Substitutions in a minibinder against a Streptomyces tetratricopeptide repeat protein

The target is a tetratricopeptide repeat protein from Streptomyces.

Target sequence: MPLAERALRIDEAAYGPDDPYVSFDLVALATVHADLGDYATAVPLIARALRIREAHYPPDHLYIGYALLFKAQALHALNDPSAGEPARRGADILHRQLGRTHPKTEDAFALADRLRG

Starting binder sequence: MSLEELIKKLAKASAEGNEEEADETIDQIKREIHKGFPPEDREDLYPSLIAFVVALENASEEEAKKLAEKFIEYVKKFEQ

The predicted pose of the binder on its target:
């Protein structure tokens, strides 16, 4: 992934390592790792993206919701029982921001329901 | 330059090993995604862009063209 990793490093140098723009690169890299089944690498990347977004956006912002749902899916893939809390919080954010009937909101509640426990 | 033309430009730069052009073009595509799409679409488009970039890294010129066409088709779903 040399080009993809360099795209992150370029943004870190241009904006700083904690800039909200960097969080998009982190989510993108986490997604590629998760698609390859490497959830152990994906979790730290999405956790960093979530921390950046929480520092720069209101707590109910859509970007925080998306990061929470990704984190929930990755933790669940690792059999981590803590996956339920980020799933519920993420689903609630999408409900407030996109509405009850939006496909992403429906998918988020389906995920949260599966991870109750 | 349109987002479609930038995607084709990136595929060509990657296939030619032109890292500077590829880096610049990736940055241009990111800016177009931020200008042209709402937040929910950006969150889908950014990972798809990076997946496309990763696929290009091992692609022949012919493979790169096909990958670009697929990504363009995907992006068009969001323009409606």
């Amino acid at each position: 992934m040399p080009l993809a990793e360099r795209a992150l490093r370029i943004d870190e140098a241009a904006y700083g390592p904690d800039d909200p723009y960097v969080s998009f690169d982190l989510v993108a890299l986490a997604t590629v790792h998760a698609d390859l089944g490497d959830y152990a690498t994906a979790v730290p990347l999405i956790a960093r993206a979530l921390r950046i977004r929480e520092a720069h956006y209101p707590p109910d912002h859509l970007y925080i919701g998306y990061a929470l749902l990704f984190k929930a899916q990755a933790l669940h893939a690792l059999n981590d029982p803590s996956a339920g809390e980020p799933a519920r919080r993420g689903a609630d954010i999408l409900h407030r921001q996109l509405g009850r009937t939006h496909p992403k909101t429906e998918d988020a509640f389906a995920l949260a329901d599966r991870l109750r426990g | 330059m349109s987002l479609e033309e930038l995607i084709k430009k990136l595929a060509k730069a990657s296939a030619e090993g032109n890292e500077e052009e590829a880096d610049e073009t990736i940055d241009q595509i990111k800016r177009e995604i931020h200008k042209g799409f709402p937040p929910e679409d950006r969150e889908d488009l950014y990972p798809s862009l990076i997946a496309f970039v990763v696929a290009l890294e091992n692609a022949s010129e012919e493979e790169a063209k096909k990958l670009a066409e697929k990504f363009i088709e995907y992006v068009k779903k969001f323009e409606q």

All structures and binding outcomes described here are computed predictions, and none has been tested by experiment.

(1) The first mutant carries K30R, in the binder's second helix, where the lysine forms salt bridges with target D11 and D25. Judged against the starting sequence, which serves as the initial working design, K30R confers greatly diminished predicted binding. The mutant cannot be placed reliably on the target. Since the charge is conserved, the site probably depends on the size and shape of lysine.

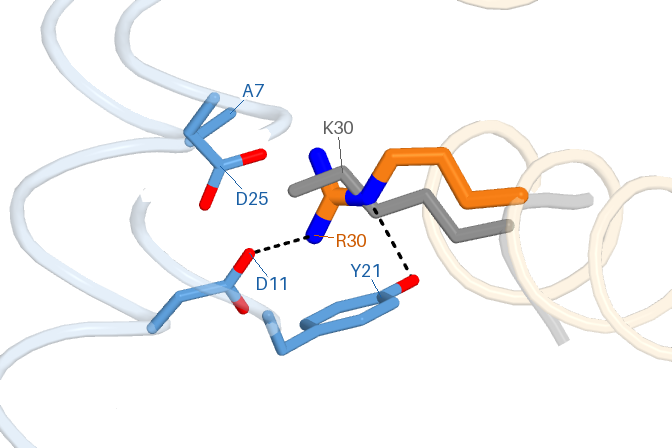
K30R beside target A7, D11, Y21 and D25, with the old side chain in gray, the new one in orange and target residues in blue. Only one of the repeated predictions is pictured each time, with dashes for its possible hydrogen bonds; the text counts only contacts that most of the models share.

(2) V54T alters a valine in the binder's third helix that rests against target M1. Swapped into the working design, the change impairs predicted binding. Threonine only grazes M1, suggesting that a hydroxyl is a poor replacement for a methyl group at this nonpolar contact.

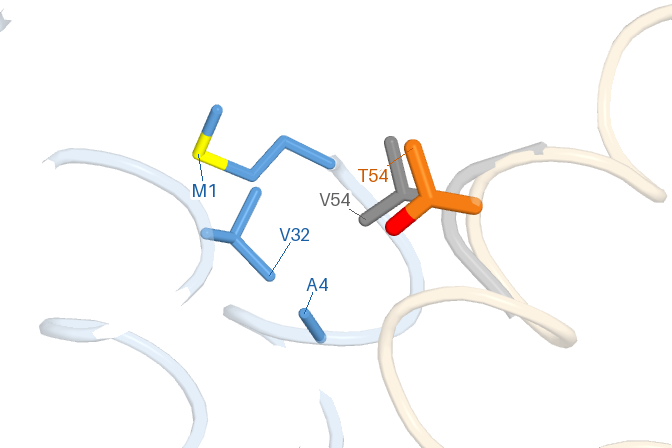
V54T with target M1, A4 and V32.

(3) The adjacent binder residue, V53, lies against target L3 and A4. When V53Y is introduced into the working design, modelled binding is severely weakened. No dependable bound arrangement emerges, possibly because the aromatic ring is too large for a position so close to the target helix.

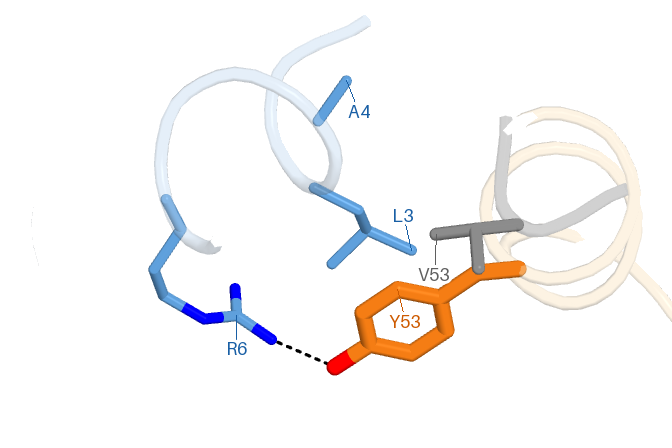
V53Y with target L3, A4 and R6.

(4) P39K replaces a proline at the start of the binder's third helix, in contact with target Y63. The substitution confers sharply diminished binding in the prediction. The mutant's position on the target is uncertain, so no new contacts can be assigned; a charged amine may be unwelcome at this aromatic patch.

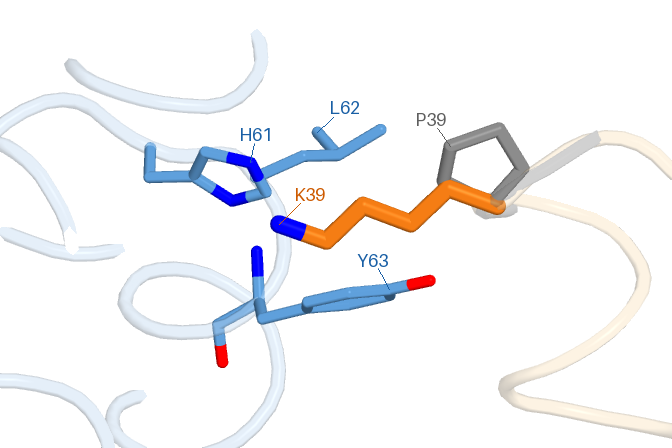
P39K, superimposed on the working design's pose, with target H61, L62 and Y63.

(5) H34, in the binder's second helix, sits against the rings of target Y21 and F24. Swapped into the working design, H34R impairs computed binding. Arginine keeps the contact with Y21 but loses F24. Elsewhere, binder V54 reaches target V32, and binder Y46 gives up its hydrogen bond to Y21. A charged side chain seems a poor match for this aromatic pair.

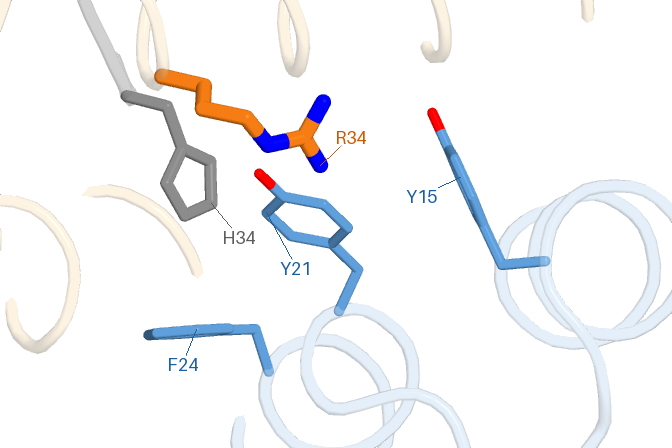
H34R with target Y15, Y21 and F24.

(6) Binder I26, on the same helix, makes only marginal contact with target A7. When I26M is introduced, predicted binding is weakened. Methionine settles against A7 and binder I50 gains target A4, while the hydrogen bond from binder Y46 to target Y21 disappears. These mixed changes offer no clear explanation, but added contact evidently need not improve a design.

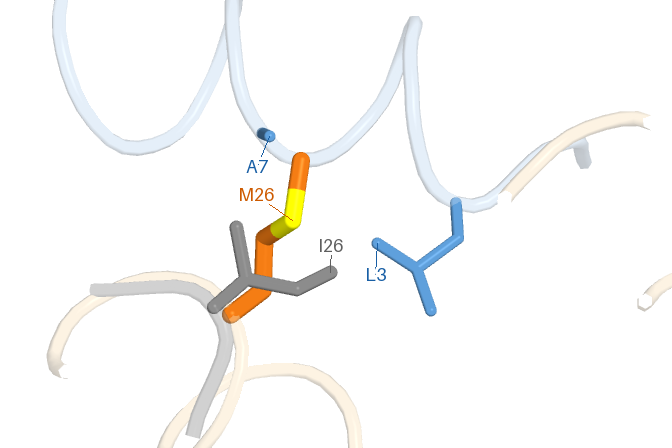
I26M with target L3 and A7.

(7) I50K changes a residue midway along the binder's third helix that nestles against target A28 and V32. Judged against the working design, it confers much poorer predicted binding. The model finds no convincing complex, plausibly because lysine would bury a charge on a hydrophobic surface.

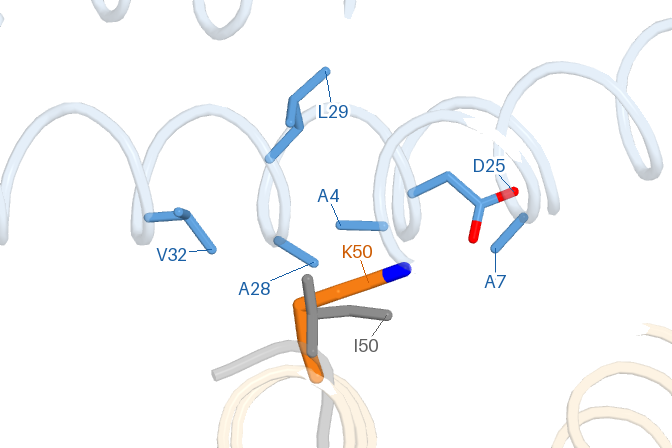
I50K with target A4, A7, D25, A28, L29 and V32.

(8) E19D shortens an acidic side chain in the binder's second helix that just brushes target R6. The change does not appreciably alter modelled binding. Aspartate skims target L3 and R6, while binder V54 gains target V32 and binder E40 loses its contact with target Y66. Position 19 appears too peripheral for its length to matter.

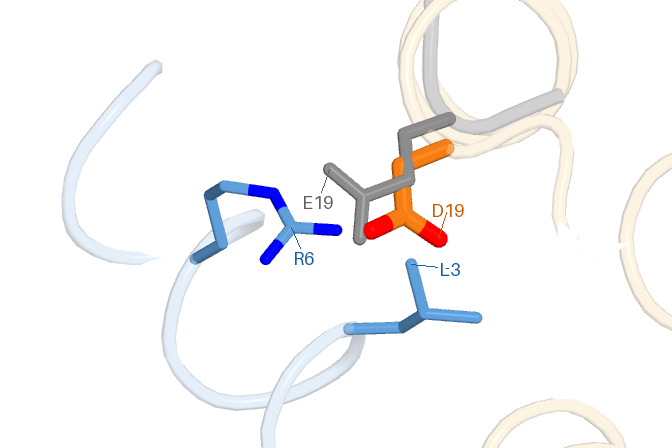
E19D with target L3 and R6.

(9) E43, in the binder's third helix, forms a salt bridge with target R53 and leans on Y66. When E43R is introduced, computed binding is drastically weakened. No trustworthy placement of the binder remains. The likely cause is that a bulky positive group now faces the target's arginine.

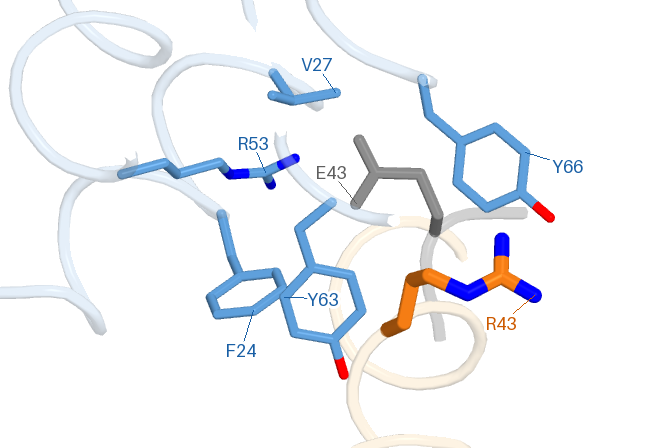
E43R with target F24, V27, R53, Y63 and Y66.

(10) H34M returns to the binder histidine that meets target Y21 and F24. Judged against the working design, it confers greatly improved predicted binding, and the mutant becomes the new working design. Methionine contacts both rings, and its flexible, nonpolar chain probably suits them better than histidine or arginine. Binder Y46 also gains contact with target D25. As with H34R, binder V54 reaches target V32 and the Y46 hydrogen bond to Y21 is lost, so neither shift accounts for the opposite outcomes.

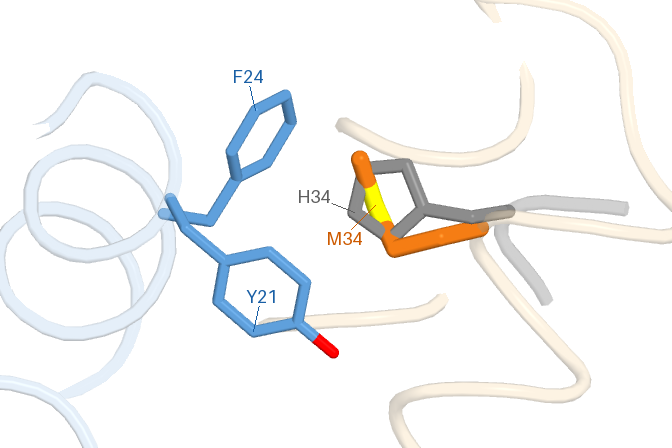
H34M with target Y21 and F24.

(11) A51R replaces an alanine in the binder's third helix that scarcely reaches target V32. Swapped into the working design, the change boosts predicted binding and is carried forward alongside H34M. Arginine forms a salt bridge with target D35, and the gain most likely comes from engaging an acid beyond the reach of alanine.

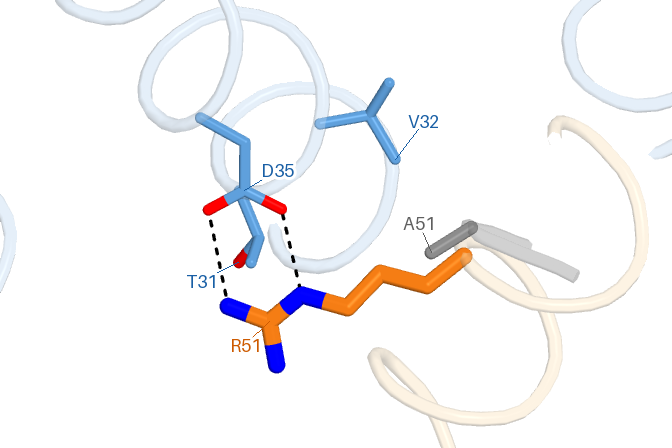
A51R with target T31, V32 and D35.

(12) E43Q removes the charge from the binder glutamate that pairs with target R53 and touches Y66. When it is introduced, modelled binding is left essentially unchanged, and the working design keeps E43. Glutamine hydrogen bonds to R53 and preserves the Y66 contact. Taken with E43R, this suggests that the site needs a hydrogen bond acceptor more than a negative charge.

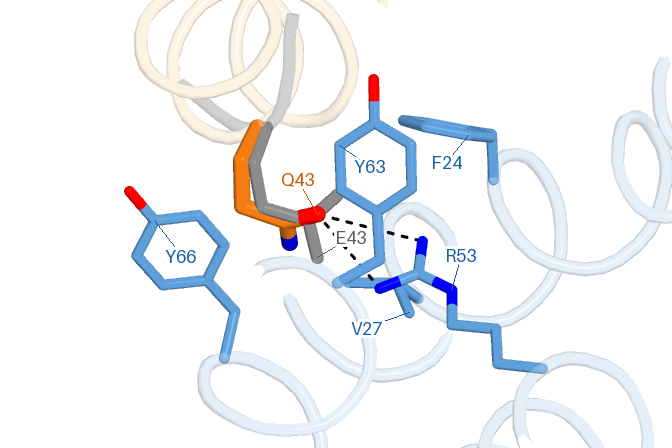
E43Q with target F24, V27, R53, Y63 and Y66.

(13) In the current working design, binder E19 forms a salt bridge with target R6. E19Y confers no real change in predicted binding and is not retained. Tyrosine gives up the bridge and makes only glancing contact with target L3 and R6. As with aspartate, the result points to a position that contributes little.

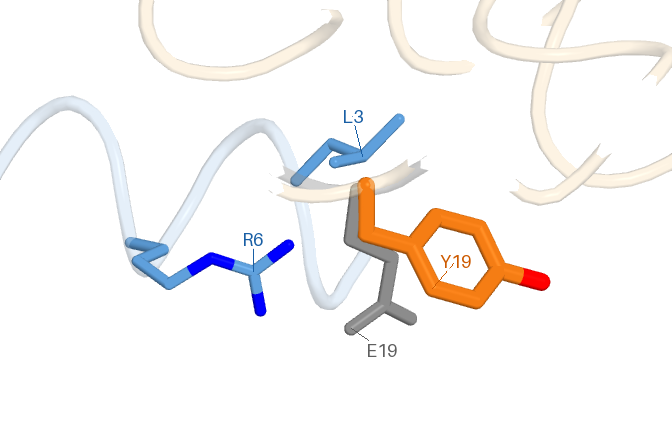
E19Y with target L3 and R6.

(14) E57, late in the binder's third helix, lies against target M1, P2 and L3 and hydrogen bonds to the backbone of L3 and A4. Swapped into the working design, E57R severely impairs computed binding. Arginine makes no lasting contact with the target, and binder D23 and V54 lose their contacts with target I10 and M1, respectively. Glutamate probably caps the exposed amide groups at the start of the target's first helix, which arginine cannot do.

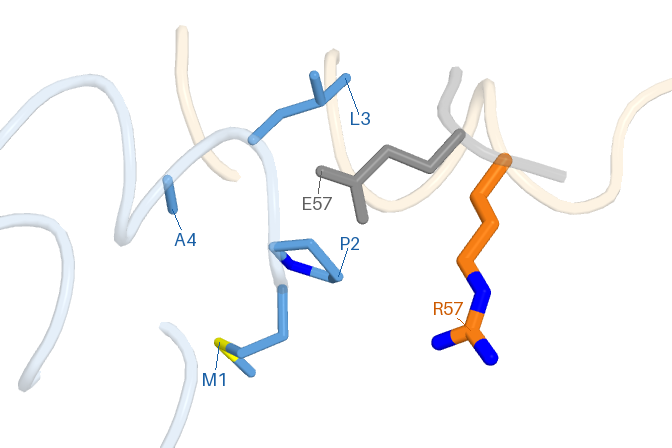
E57R with target M1, P2, L3 and A4.

(15) E57A truncates the same binder glutamate, with its hydrogen bonds to the target backbone at L3 and A4. When it is introduced, predicted binding is again greatly weakened. Alanine has no persistent partner on the target. Because it adds neither bulk nor positive charge, the loss of the glutamate's own interactions seems sufficient to explain both results.

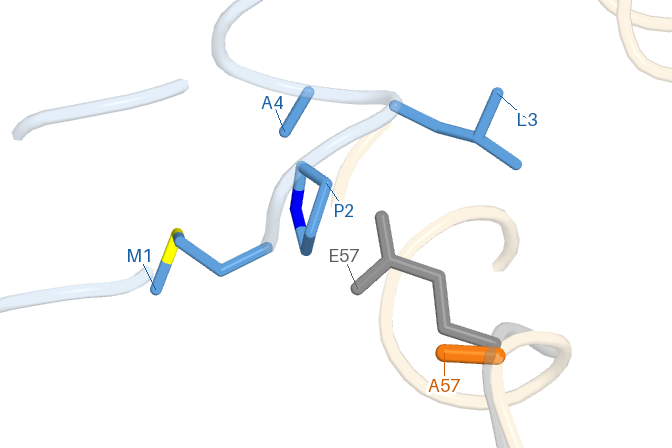
E57A with target M1, P2, L3 and A4.

(16) P39L revisits the binder proline that abuts target Y63. Judged against the working design, it confers essentially no change in modelled binding, and proline stays. Leucine contacts both H61 and Y63 of the target, while binder R42 loses its hydrogen bond to Y63. The contrast with P39K implies that nonpolar character matters more here than the proline ring.

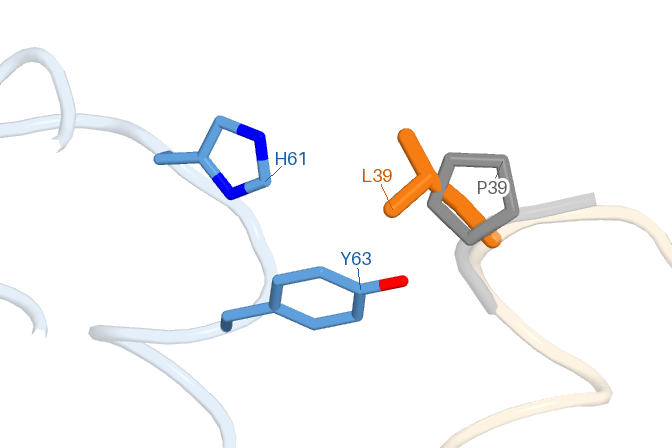
P39L with target H61 and Y63.

(17) Binder V54 now touches both M1 and V32 of the target. Swapped into the working design, V54Q impairs predicted binding. Glutamine keeps both partners, so the contacts alone do not explain the decline. However, threonine and glutamine each bring a polar group between hydrophobic side chains, where shedding water is probably costly.

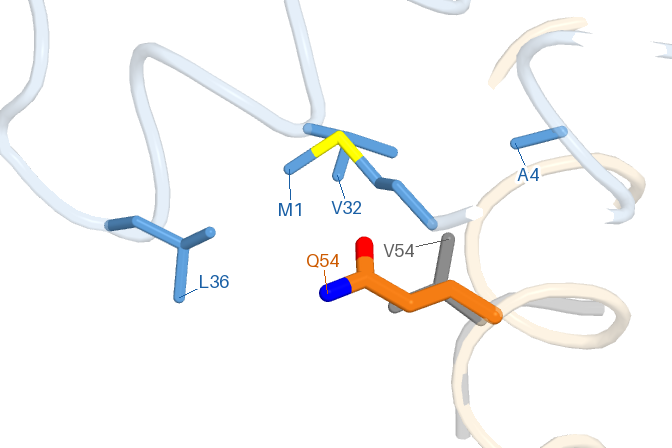
V54Q with target M1, A4, V32 and L36.

(18) P47, within the binder's third helix, presses against target A28 and T31. When P47N is introduced, computed binding is improved, and the substitution joins the working design. Asparagine itself only brushes target V27, A28 and T31. Backbone hydrogen bonds appear between binder P39 and target Y63 and between binder E40 and target Y66, and binder E43 gains target V27. Meanwhile Y63 loses its packing with P39 and its hydrogen bond with binder R42. The benefit may be indirect, with removal of the proline letting the helix seat itself differently.

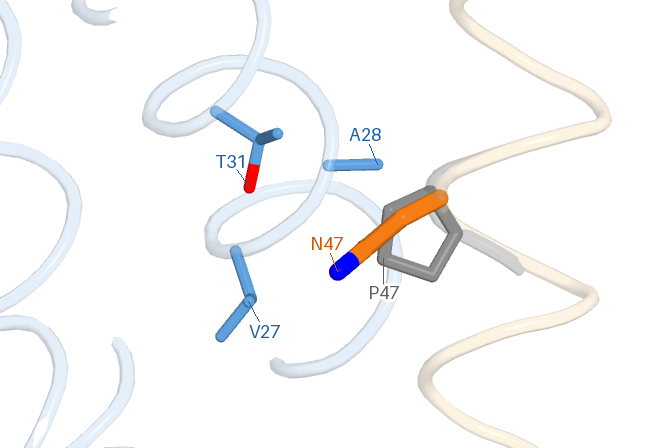
P47N with target V27, A28 and T31.

(19) D27W replaces an aspartate in the binder's second helix that lies close to the like charge of target D11. The change confers no appreciable difference in predicted binding and is not kept. Tryptophan makes only light contact with target I10, D11 and Y15. Either the repulsion is minor, or the poorly seated ring offsets any relief.

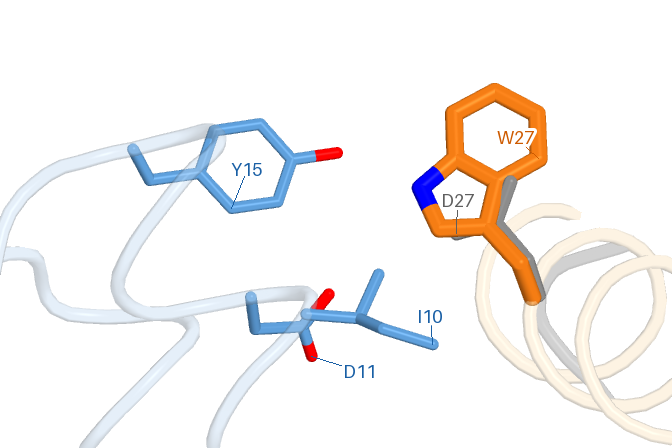
D27W with target I10, D11 and Y15.

The best design overall is H34M/P47N/A51R, which has a confidently modelled interface and is predicted to bind far better than the starting sequence.

Final binder sequence: MSLEELIKKLAKASAEGNEEEADETIDQIKREIMKGFPPEDREDLYNSLIRFVVALENASEEEAKKLAEKFIEYVKKFEQ

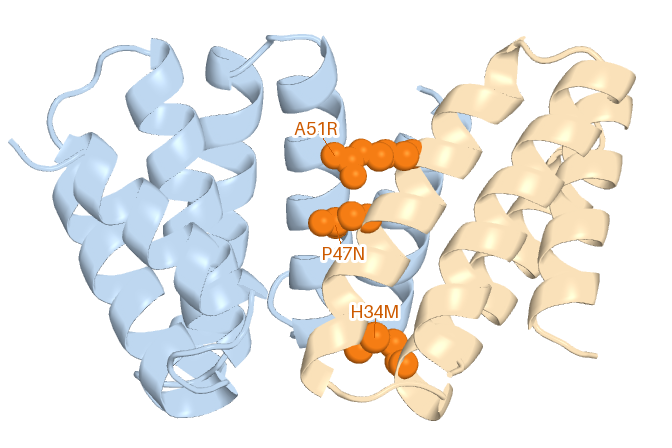
The whole final complex, with the target in pale blue, the binder in pale orange and the side chains that differ from the start as orange spheres.

Against this target, the predictions favor nonpolar contacts secured by well-placed polar groups. The binder does best with methionine at 34 against target Y21 and F24, isoleucine at 50 against A28, and valines at 53 and 54 against L3, A4, M1 and V32. Position 39, beside target Y63, accepts proline or leucine. The favored polar residues are lysine at 30 for target D11 and D25, glutamate at 57 for the backbone of L3 and A4, arginine at 51 for D35, and glutamate or glutamine at 43 for R53. Asparagine is preferred to proline at 47, perhaps for its effect on the helix. Binder D23, D44 and Y46 also contact the target, but their importance is untested.

The predictions disfavor positive charge at binder positions 34, 39, 43, 50 and 57, truncation of E57, a large ring at 53, polar side chains at 54, methionine at 26, and even the conservative exchange of K30 for arginine. Positions 19 and 27 tolerate the substitutions tried, with no expected gain in binding.